Fitting a minibinder to the strand edge of a SpoVT/AbrB-like protein

The edge of a beta sheet poses an awkward chemical problem. Its backbone offers hydrogen bonds that almost any strand could satisfy, so a binder has to find its specificity in the surrounding side chains, covering greasy surfaces without stranding polar groups away from water. The target here, a SpoVT/AbrB-like domain protein from Candidatus Lokiarchaeota, presents such an edge beside a helix.

Target sequence: MYQNLKETEILKIDSRGRIVIPRSMRKALGLKENSYIMLISDSEENELRIIPLPFSEDQTFMRIKVIIPDTPGALSQVSKVFGELGLSLLYGQTVVIKKGQTAEWSVISPIPEMPVDDFEKILIEKGNAISVHVERPMKSKMI

Starting binder, a 70-residue minibinder: MKVTYEIEGRRILIYVDGKLAYEVIYRKRKGKDRYHLHKANSRRPLFEFTDVSLEQALEDLFSIVKIVLR

Here is the predicted structure of the unmutated complex.
Amino acid sequence: MYQNLKETEILKIDSRGRIVIPRSMRKALGLKENSYIMLISDSEENELRIIPLPFSEDQTFMRIKVIIPDTPGALSQVSKVFGELGLSLLYGQTVVIKKGQTAEWSVISPIPEMPVDDFEKILIEKGNAISVHVERPMKSKMI
Amino acid sequence: MKVTYEIEGRRILIYVDGKLAYEVIYRKRKGKDRYHLHKANSRRPLFEFTDVSLEQALEDLFSIVKIVLR
Repeated sequence: MYQNLKETEILKIDSRGRIVIPRSMRKALGLKENSYIMLISDSEENELRIIPLPFSEDQTFMRIKVIIPDTPGALSQVSKVFGELGLSLLYGQTVVIKKGQTAEWSVISPIPEMPVDDFEKILIEKGNAISVHVERPMKSKMI
Repeated sequence: MKVTYEIEGRRILIYVDGKLAYEVIYRKRKGKDRYHLHKANSRRPLFEFTDVSLEQALEDLFSIVKIVLR
């Protein structure tokens, strides 16, 4: 067995835009039923990447969008709140919305052990966030 | 933990405790600076920055690296 061999498959997308990830690829990536994956599209490279999330199926994640000032140190200030709460990042990006005024910090991370409203207030008050929007992945299929 | 970096052309090599741990690829697209963070020797994406200065990108990268390394 070779550690660096790449598997290839040709798949046809169905009428609803769905594909079935081949079993061998699921096994290679450690994907099981009810695993979460992150999809990242890259139009410059014309690629869609499927990235397994490294947490167990019993953990929950949030996708959070934070509007921050477009100033030096703004990202560090909001990310320090994550560090103080023991939250790691799985993926994120920063995009300028209006130069010199606002940027958006978008991340996927574990959900903090506190009410969402309290977490949002901490980000605004201690992280100097302008606004915060938290979106949770659907969990109803985890029996 | 000690985080240091080295700039080699369009790459920022990020060392954690003396070991190469992350790589940032710098690209300029349509007049905007873009920084793509991934693990060393991997194409697994971790973070992306757009339209920020190098100084701001480095500060942000060090913050993100410390959060990601939990």

All the structures and binding outcomes that follow are computed predictions, with none measured experimentally.

At the outset, the binder's fifth strand pairs with the backbone of target Gly92 and Thr94, while its helix lies against target Leu75, Ser76 and Ser79. Each variant is built from, and compared with, the best design so far, called the incumbent. Mutations always refer to the binder.

L46I+F47K alters that fifth strand, where Leu46 hydrogen-bonds to target Gly92 through its backbone and Phe47 rests against target Leu89, Gly92, Gln93 and Trp105. For this variant, binding to the target probably deteriorates. The model finds no reliable placement for the binder. Burying a lysine charge among those residues is plausibly costly, though the isoleucine may share the blame.

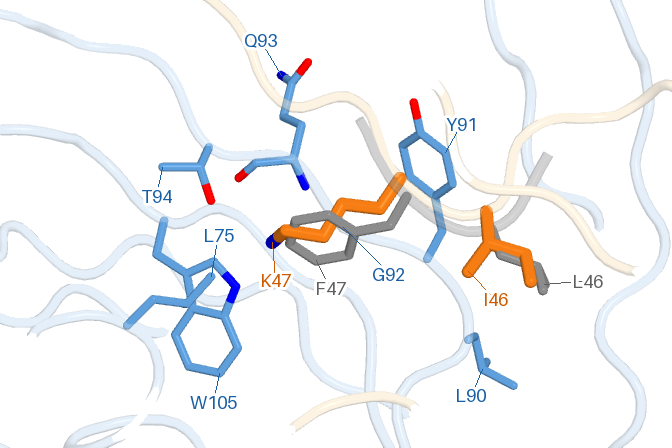
L46I+F47K laid onto the earlier design's pose near target Gly92, Gln93 and Trp105, with old side chains gray, new ones orange and target residues blue. In every panel, a dashed line is a polar contact in that particular model; the text follows the consensus of the predictions, so the two can differ.

R29L+L46P replaces Arg29, which grazes target Glu44, and the strand-pairing Leu46. The pair is predicted to hurt binding, and no trustworthy complex emerges. Proline lacks an amide hydrogen and distorts strands, making it the likelier culprit, although it is not tested alone.

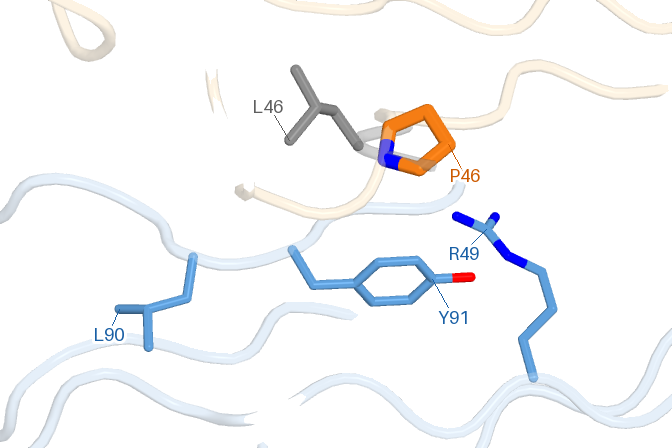
L46P near target Arg49, Leu90 and Tyr91.

In P45Y+D60A, the outgoing Pro45 nestles against target Ile51 and Tyr91, and Asp60 touches target Leu75. Per the model, the variant probably impairs recognition of the target. Its docking is too uncertain to read contacts from. Tyrosine may crowd the proline's niche, or alanine may give up useful contact from the helix.

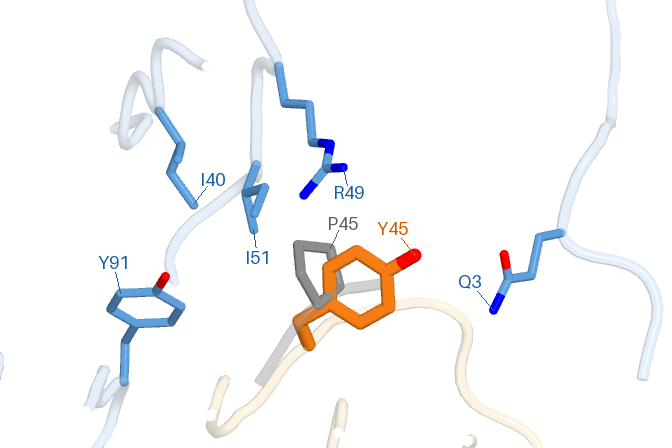
P45Y among target Ile40, Arg49, Ile51 and Tyr91.

E59L+I67E changes the binder's helix, where Glu59 brushes target Gly73 and Ile67 leans on target Ser79. Predicted binding is preserved, and the starting design stays the incumbent. Leu59 makes no lasting contact, Glu67 lies against target Ser79 and Lys80, and binder Phe49 loses target Leu75. A neighboring lysine may help make the new acid tolerable.

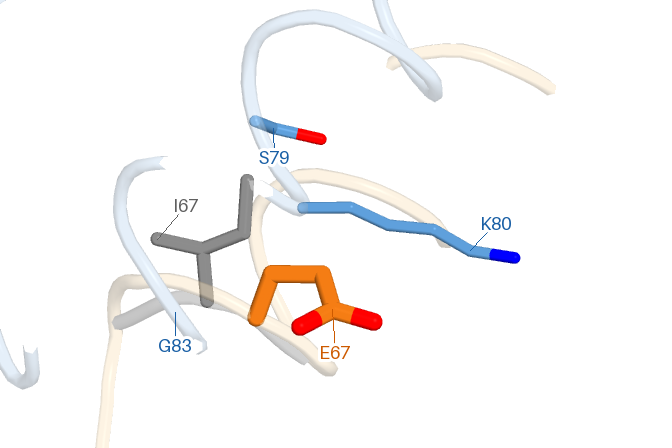
I67E beside target Ser79 and Lys80, with the old binder laid onto the new pose.

R43D reverses the charge of a loop residue whose backbone hydrogen-bonds to target Arg49. All told, this variant is expected to bind no differently. Asp43 keeps the same bond, which presumably depends little on the side chain.

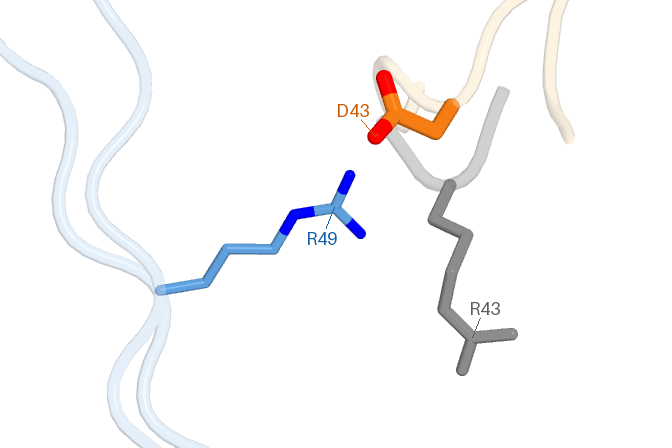
R43D next to target Arg49.

R29E+R70N removes Arg29, at the fringe of target Glu44, and Arg70, which lies against target Ser88. Binding probably persists unchanged. Neither replacement holds a steady contact, suggesting that these arginines contribute little in this design.

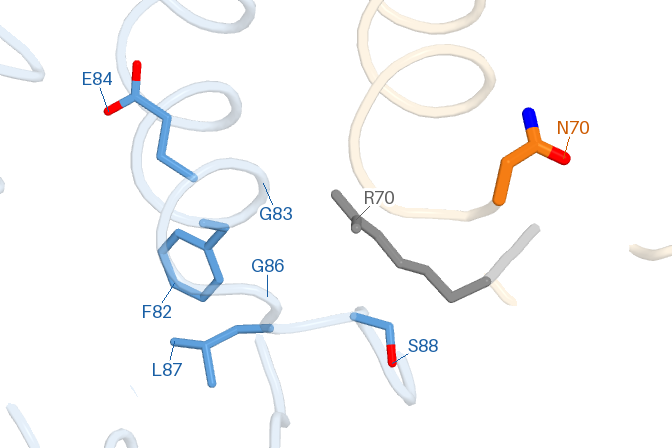
R70N near target Gly86, Leu87 and Ser88.

R29K+R70K exchanges the same arginines, by target Glu44 and Ser88, for lysines. In the prediction, this neither helps nor hurts binding. Lys29 forms a salt bridge with target Glu45, while Lys70 has no stable partner. Exposed ion pairs often earn little, because water already serves both charges well.

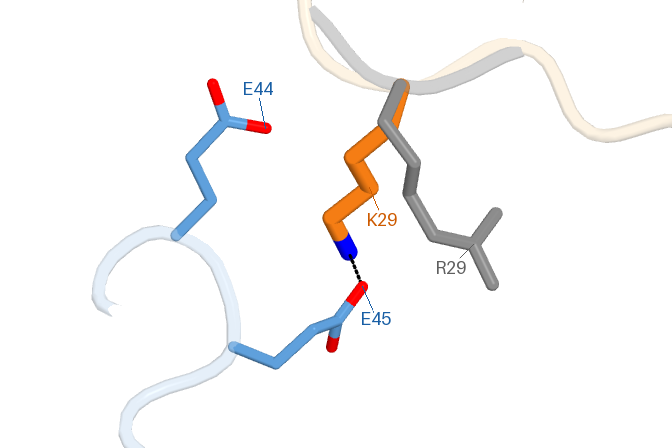
R29K with target Glu44 and Glu45, the old binder laid onto the new pose.

P45F changes only the proline that sits against target Ile51 and Tyr91. Per the model, it probably impairs recognition, and the binder has no dependable pose. Both aromatic replacements have now fared poorly, this one unaccompanied, so the spot seems to need proline's compactness or its backbone constraint.

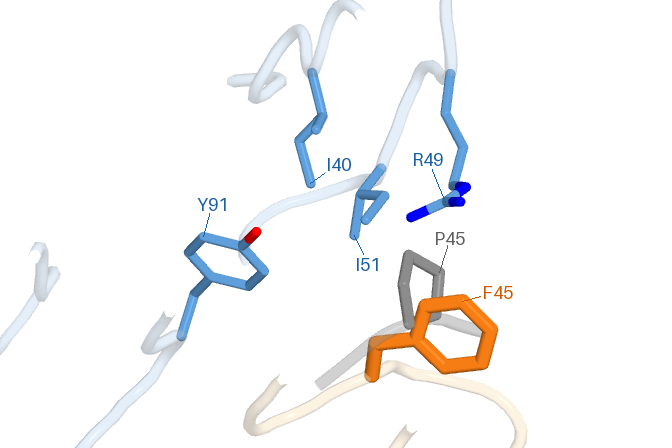
P45F among target Ile40, Arg49, Ile51 and Tyr91.

D51N+A57V changes Asp51, in glancing contact with target Val96, and Ala57, which has no regular contact with the target. Predicted binding is enhanced, and this variant becomes the incumbent. The new side chains touch no more than the old ones, but binder Phe47 gains target Leu75 and Thr94, and binder Thr50 gains target Val95. The strand may be seated more snugly, though the contacts do not show why, or which mutation is responsible.

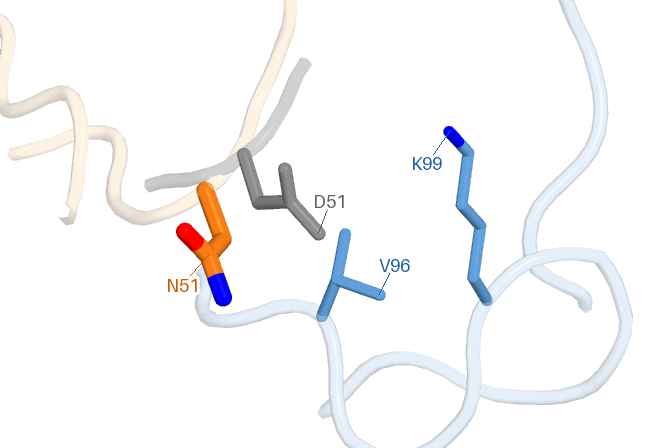
D51N near target Val96 and Lys99.

F47H replaces the ring now surrounded by target Leu75, Leu89, Gly92, Gln93, Thr94 and Trp105. All told, the variant is predicted to bind far more strongly, and it takes over as incumbent. His47 stays against target Gly92, Gln93 and Thr94 and hydrogen-bonds to target Trp105, while binder Ile64 also comes to rest on that tryptophan. The pocket is partly polar, and histidine probably suits it by keeping a flat ring while supplying a hydrogen-bonding nitrogen that phenylalanine lacks.

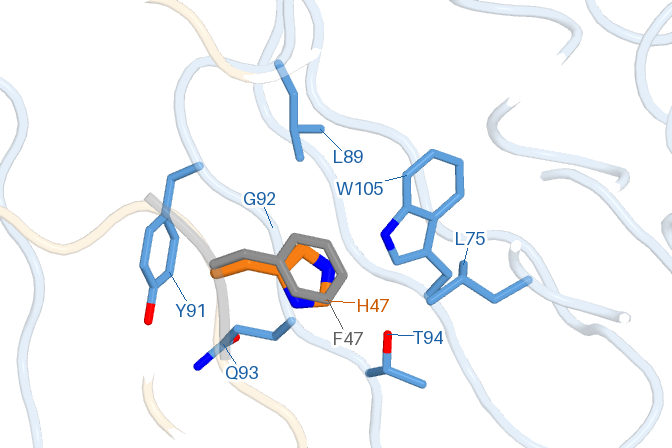
F47H amid target Leu75, Gly92, Gln93, Thr94 and Trp105.

Q56H alters a helix residue that hydrogen-bonds to target Asp70. Binding to the target probably remains as it was. His56 retains the bond and also touches target Thr71 and Pro72, and binder His47 adds a bond to target Thr94. Extra contact need not bring extra benefit, perhaps because the essential polar pairing was already made.

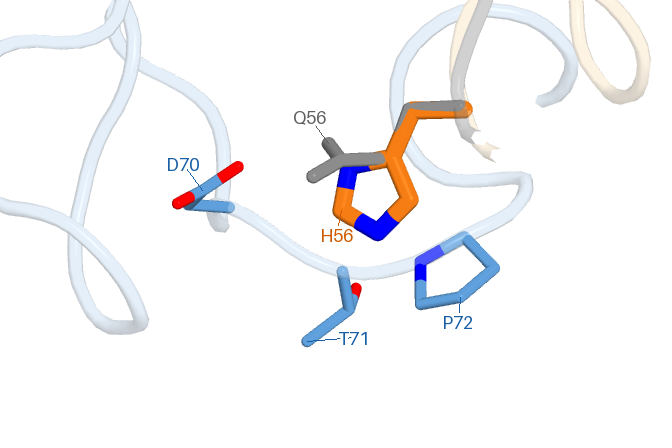
Q56H beside target Asp70, Thr71 and Pro72.

L69D puts an acid in place of a leucine that contacts target Pro54, Phe55, Ser88 and Leu90 and pairs with the backbone of target Leu89. The mutation is computed to neither help nor hurt binding. Asp69 lets go of the target, and binder Ser63 loses its bond to target Ser79. The contacts do not explain this tolerance, though the binder's tail may be too mobile to contribute much.

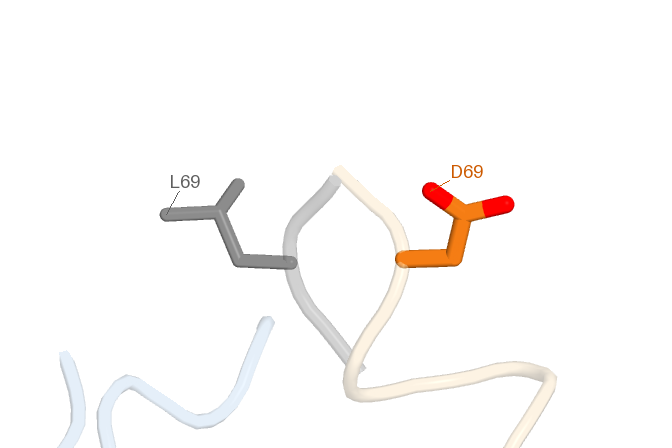
L69D with the old binder laid onto the new pose, where no target residue is near enough to be drawn.

E48Q+F49Y+Q56K involves Glu48, which bonds to target Tyr91 and pairs with target Gly92 and Thr94; Phe49, against target Leu75 and Thr94; and Gln56, bonded to target Asp70. Per the model, recognition is probably left intact. Gln48 keeps the backbone pairing but drops the tyrosine bond, and Tyr49 keeps only target Thr94. Lys56 forms a salt bridge with target Asp70, while binder Lys32 and Arg34 each lose one elsewhere. Gains and losses may cancel around an undisturbed strand pairing.

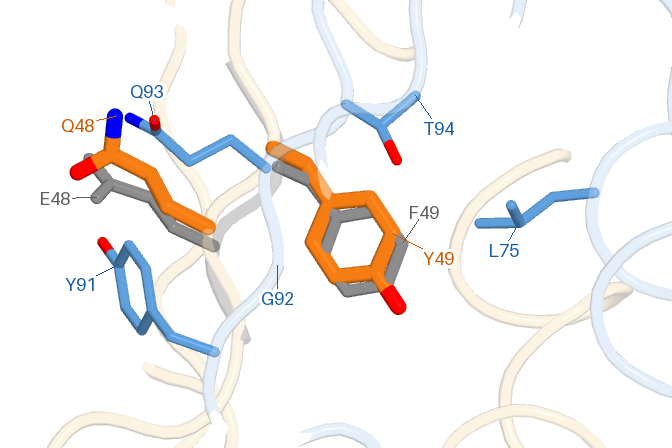
E48Q+F49Y along target Tyr91, Gly92, Gln93 and Thr94, near Leu75.

H47V replaces the histidine that lies along target Gly92, Gln93 and Thr94 and bonds to target Trp105. Predicted binding is greatly diminished. Val47 only skims target Leu89 and Gly92, and binder Pro45 loses its hold on target Ile40, Arg49 and Tyr91. Valine is a good strand former, but it is apparently too short to fill this pocket, and its side chain cannot hydrogen-bond.

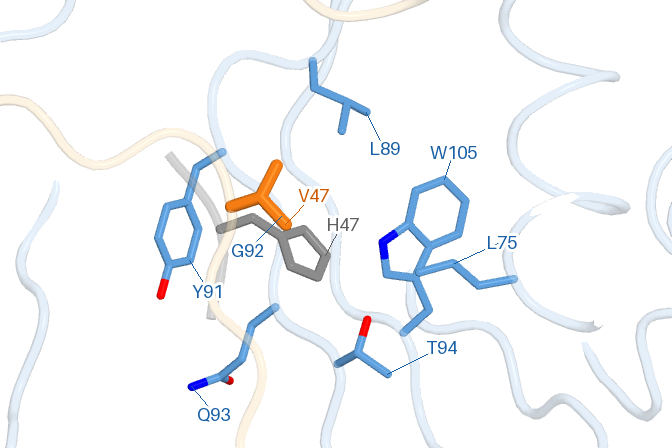
H47V near target Leu89, Gly92, Thr94 and Trp105.

R29H+E55K+I64M changes Arg29, now salt-bridged to target Glu45; Glu55, which has no steady partner; and Ile64, against target Leu75 and Trp105. All told, the variant is expected to bind more weakly. His29 touches target Glu44 without a salt bridge, Lys55 stays unengaged, and Met64 keeps only target Leu75. Binder His47 trades its bond to target Trp105 for one to target Thr94. Since position 29 tolerated other changes, disturbance around the tryptophan is a reasonable but unisolated explanation.

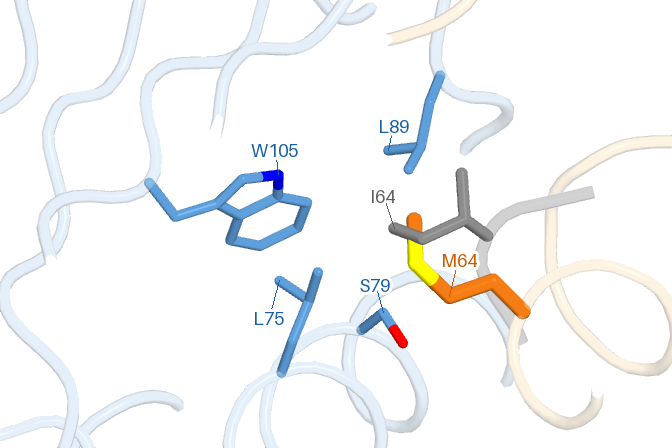
I64M near target Leu75, Ser79, Leu89 and Trp105.

R34Y+H38Y+D60E replaces Arg34, salt-bridged to target Asp42, Glu44 and Glu45; His38, which grazes target Arg49; and Asp60, which touches target Leu75 and bonds to target Ser76. Binding probably persists unchanged. The tyrosines make little or no contact, while Glu60 keeps the aspartate's partners and also bonds to the backbone of target Gly73 and Ser76. Either acid seems to suit the start of the target's helix, where backbone amides tend to be free.

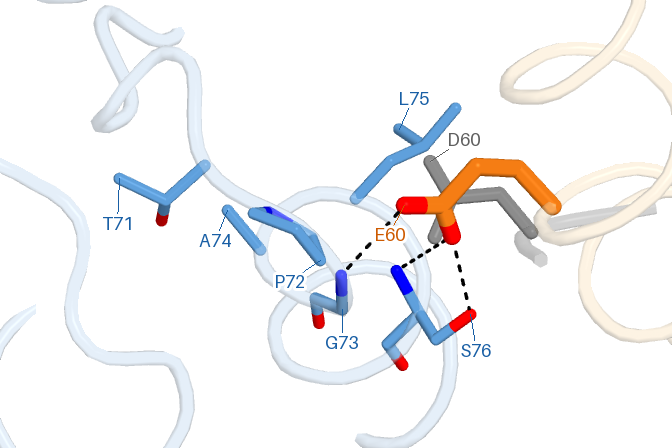
D60E beside target Gly73, Ala74, Leu75 and Ser76.

I25E+I67N changes Ile25, which has no consistent target contact, and Ile67, now against target Ser79, Phe82, Leu89 and Trp105 and paired with the Leu89 backbone. The pair is predicted to neither help nor hurt binding. Glu25 remains unengaged. Asn67 bonds to target Ser79 and touches target Lys80, while binder Val68 moves onto target Ser79 and Phe82, perhaps making up for lost hydrophobic contact. Binder Ile64 leaves target Trp105, so that contact alone does not appear decisive.

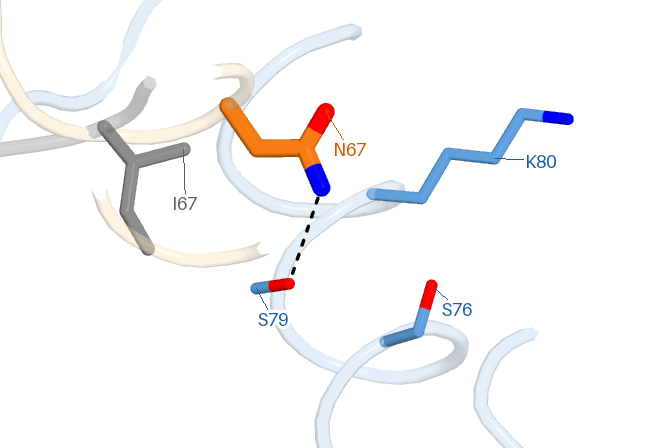
I67N near target Ser76, Ser79 and Lys80, with the old binder laid onto the new pose.

R43D+T50I+Q56N changes Arg43, currently without a steady partner; Thr50, which pairs with the backbone of target Thr94 and Val96 and touches target Val95; and Gln56, bonded to target Asp70. Per the model, the variant probably enhances recognition, and it becomes the incumbent. Asp43 forms a salt bridge with target Arg49. Ile50 keeps the threonine's contacts and adds target Gln93, and Asn56 keeps its bond while touching target Pro72. Isoleucine retains a strand-friendly branched shape with more nonpolar surface, which may help. R43D alone was neutral in an earlier background, but here the credit cannot be divided.

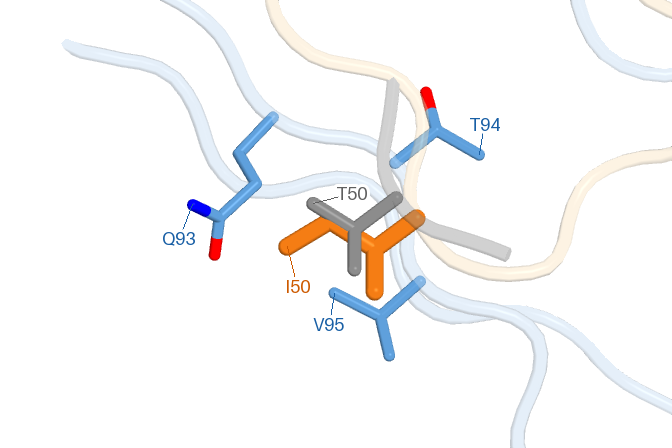
T50I against target Gln93, Thr94 and Val95.

F49Y+D60Y replaces Phe49, against target Leu75, and Asp60, now bonded to the backbone of target Gly73 and to both backbone and side chain of target Ser76. Predicted binding is diminished. Tyr49 shifts to target Thr94, Tyr60 touches target Leu75 and bonds to target Trp105, and binder Asn56 loses target Asp70 and Pro72. F49Y was tolerated in other company, so suspicion falls on losing the acid's hydrogen bonds at position 60.

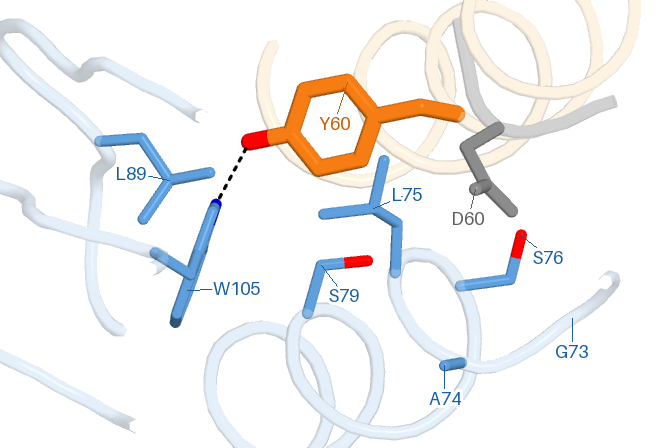
D60Y near target Gly73, Leu75, Ser76 and Trp105.

The best design overall carries R43D+F47H+T50I+D51N+Q56N+A57V. It is predicted to bind far better than the starting design, with a confidently modelled interface.

Final sequence: MKVTYEIEGRRILIYVDGKLAYEVIYRKRKGKDRYHLHKANSDRPLHEFINVSLENVLEDLFSIVKIVLR

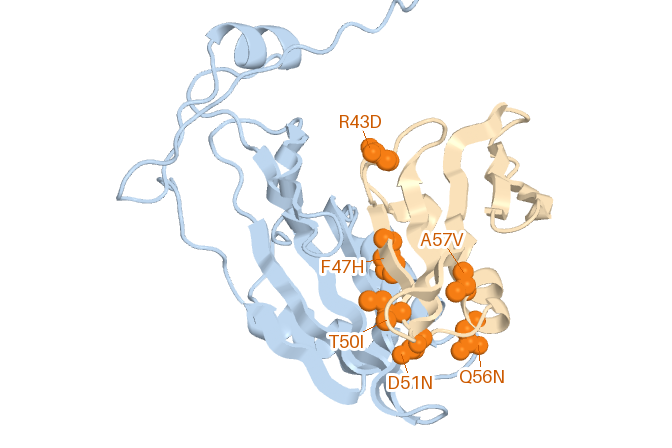
The whole final complex, with the target pale blue, the binder pale orange and side chains that differ from the start as orange spheres.

For this target, the predictions favor an unbroken binder strand whose positions 46, 48 and 50 pair with target Gly92, Thr94 and Val96. The clearest side-chain preference is at binder position 47, where a flat, polar histidine can reach target Trp105 and Thr94. Phenylalanine serves less well there and valine does much worse than histidine. The predictions also favor keeping proline at binder position 45 and, less certainly, an acid at 60 facing target Gly73 and Ser76, with Phe49 and Ile64 covering target Leu75. Ile50 and a hydrogen-bond donor at 56 for target Asp70 fit well, but Ile50 and Asn56, like Asp43, Asn51 and Val57, improve the prediction only as parts of combinations.

The binder's peripheral salt bridges and its positions 67, 69 and 70 appear forgiving. The modelled outcomes argue against aromatic rings at 45 and, on the evidence of combined mutations, against proline within the pairing strand, lysine at 47 and tyrosine at 60.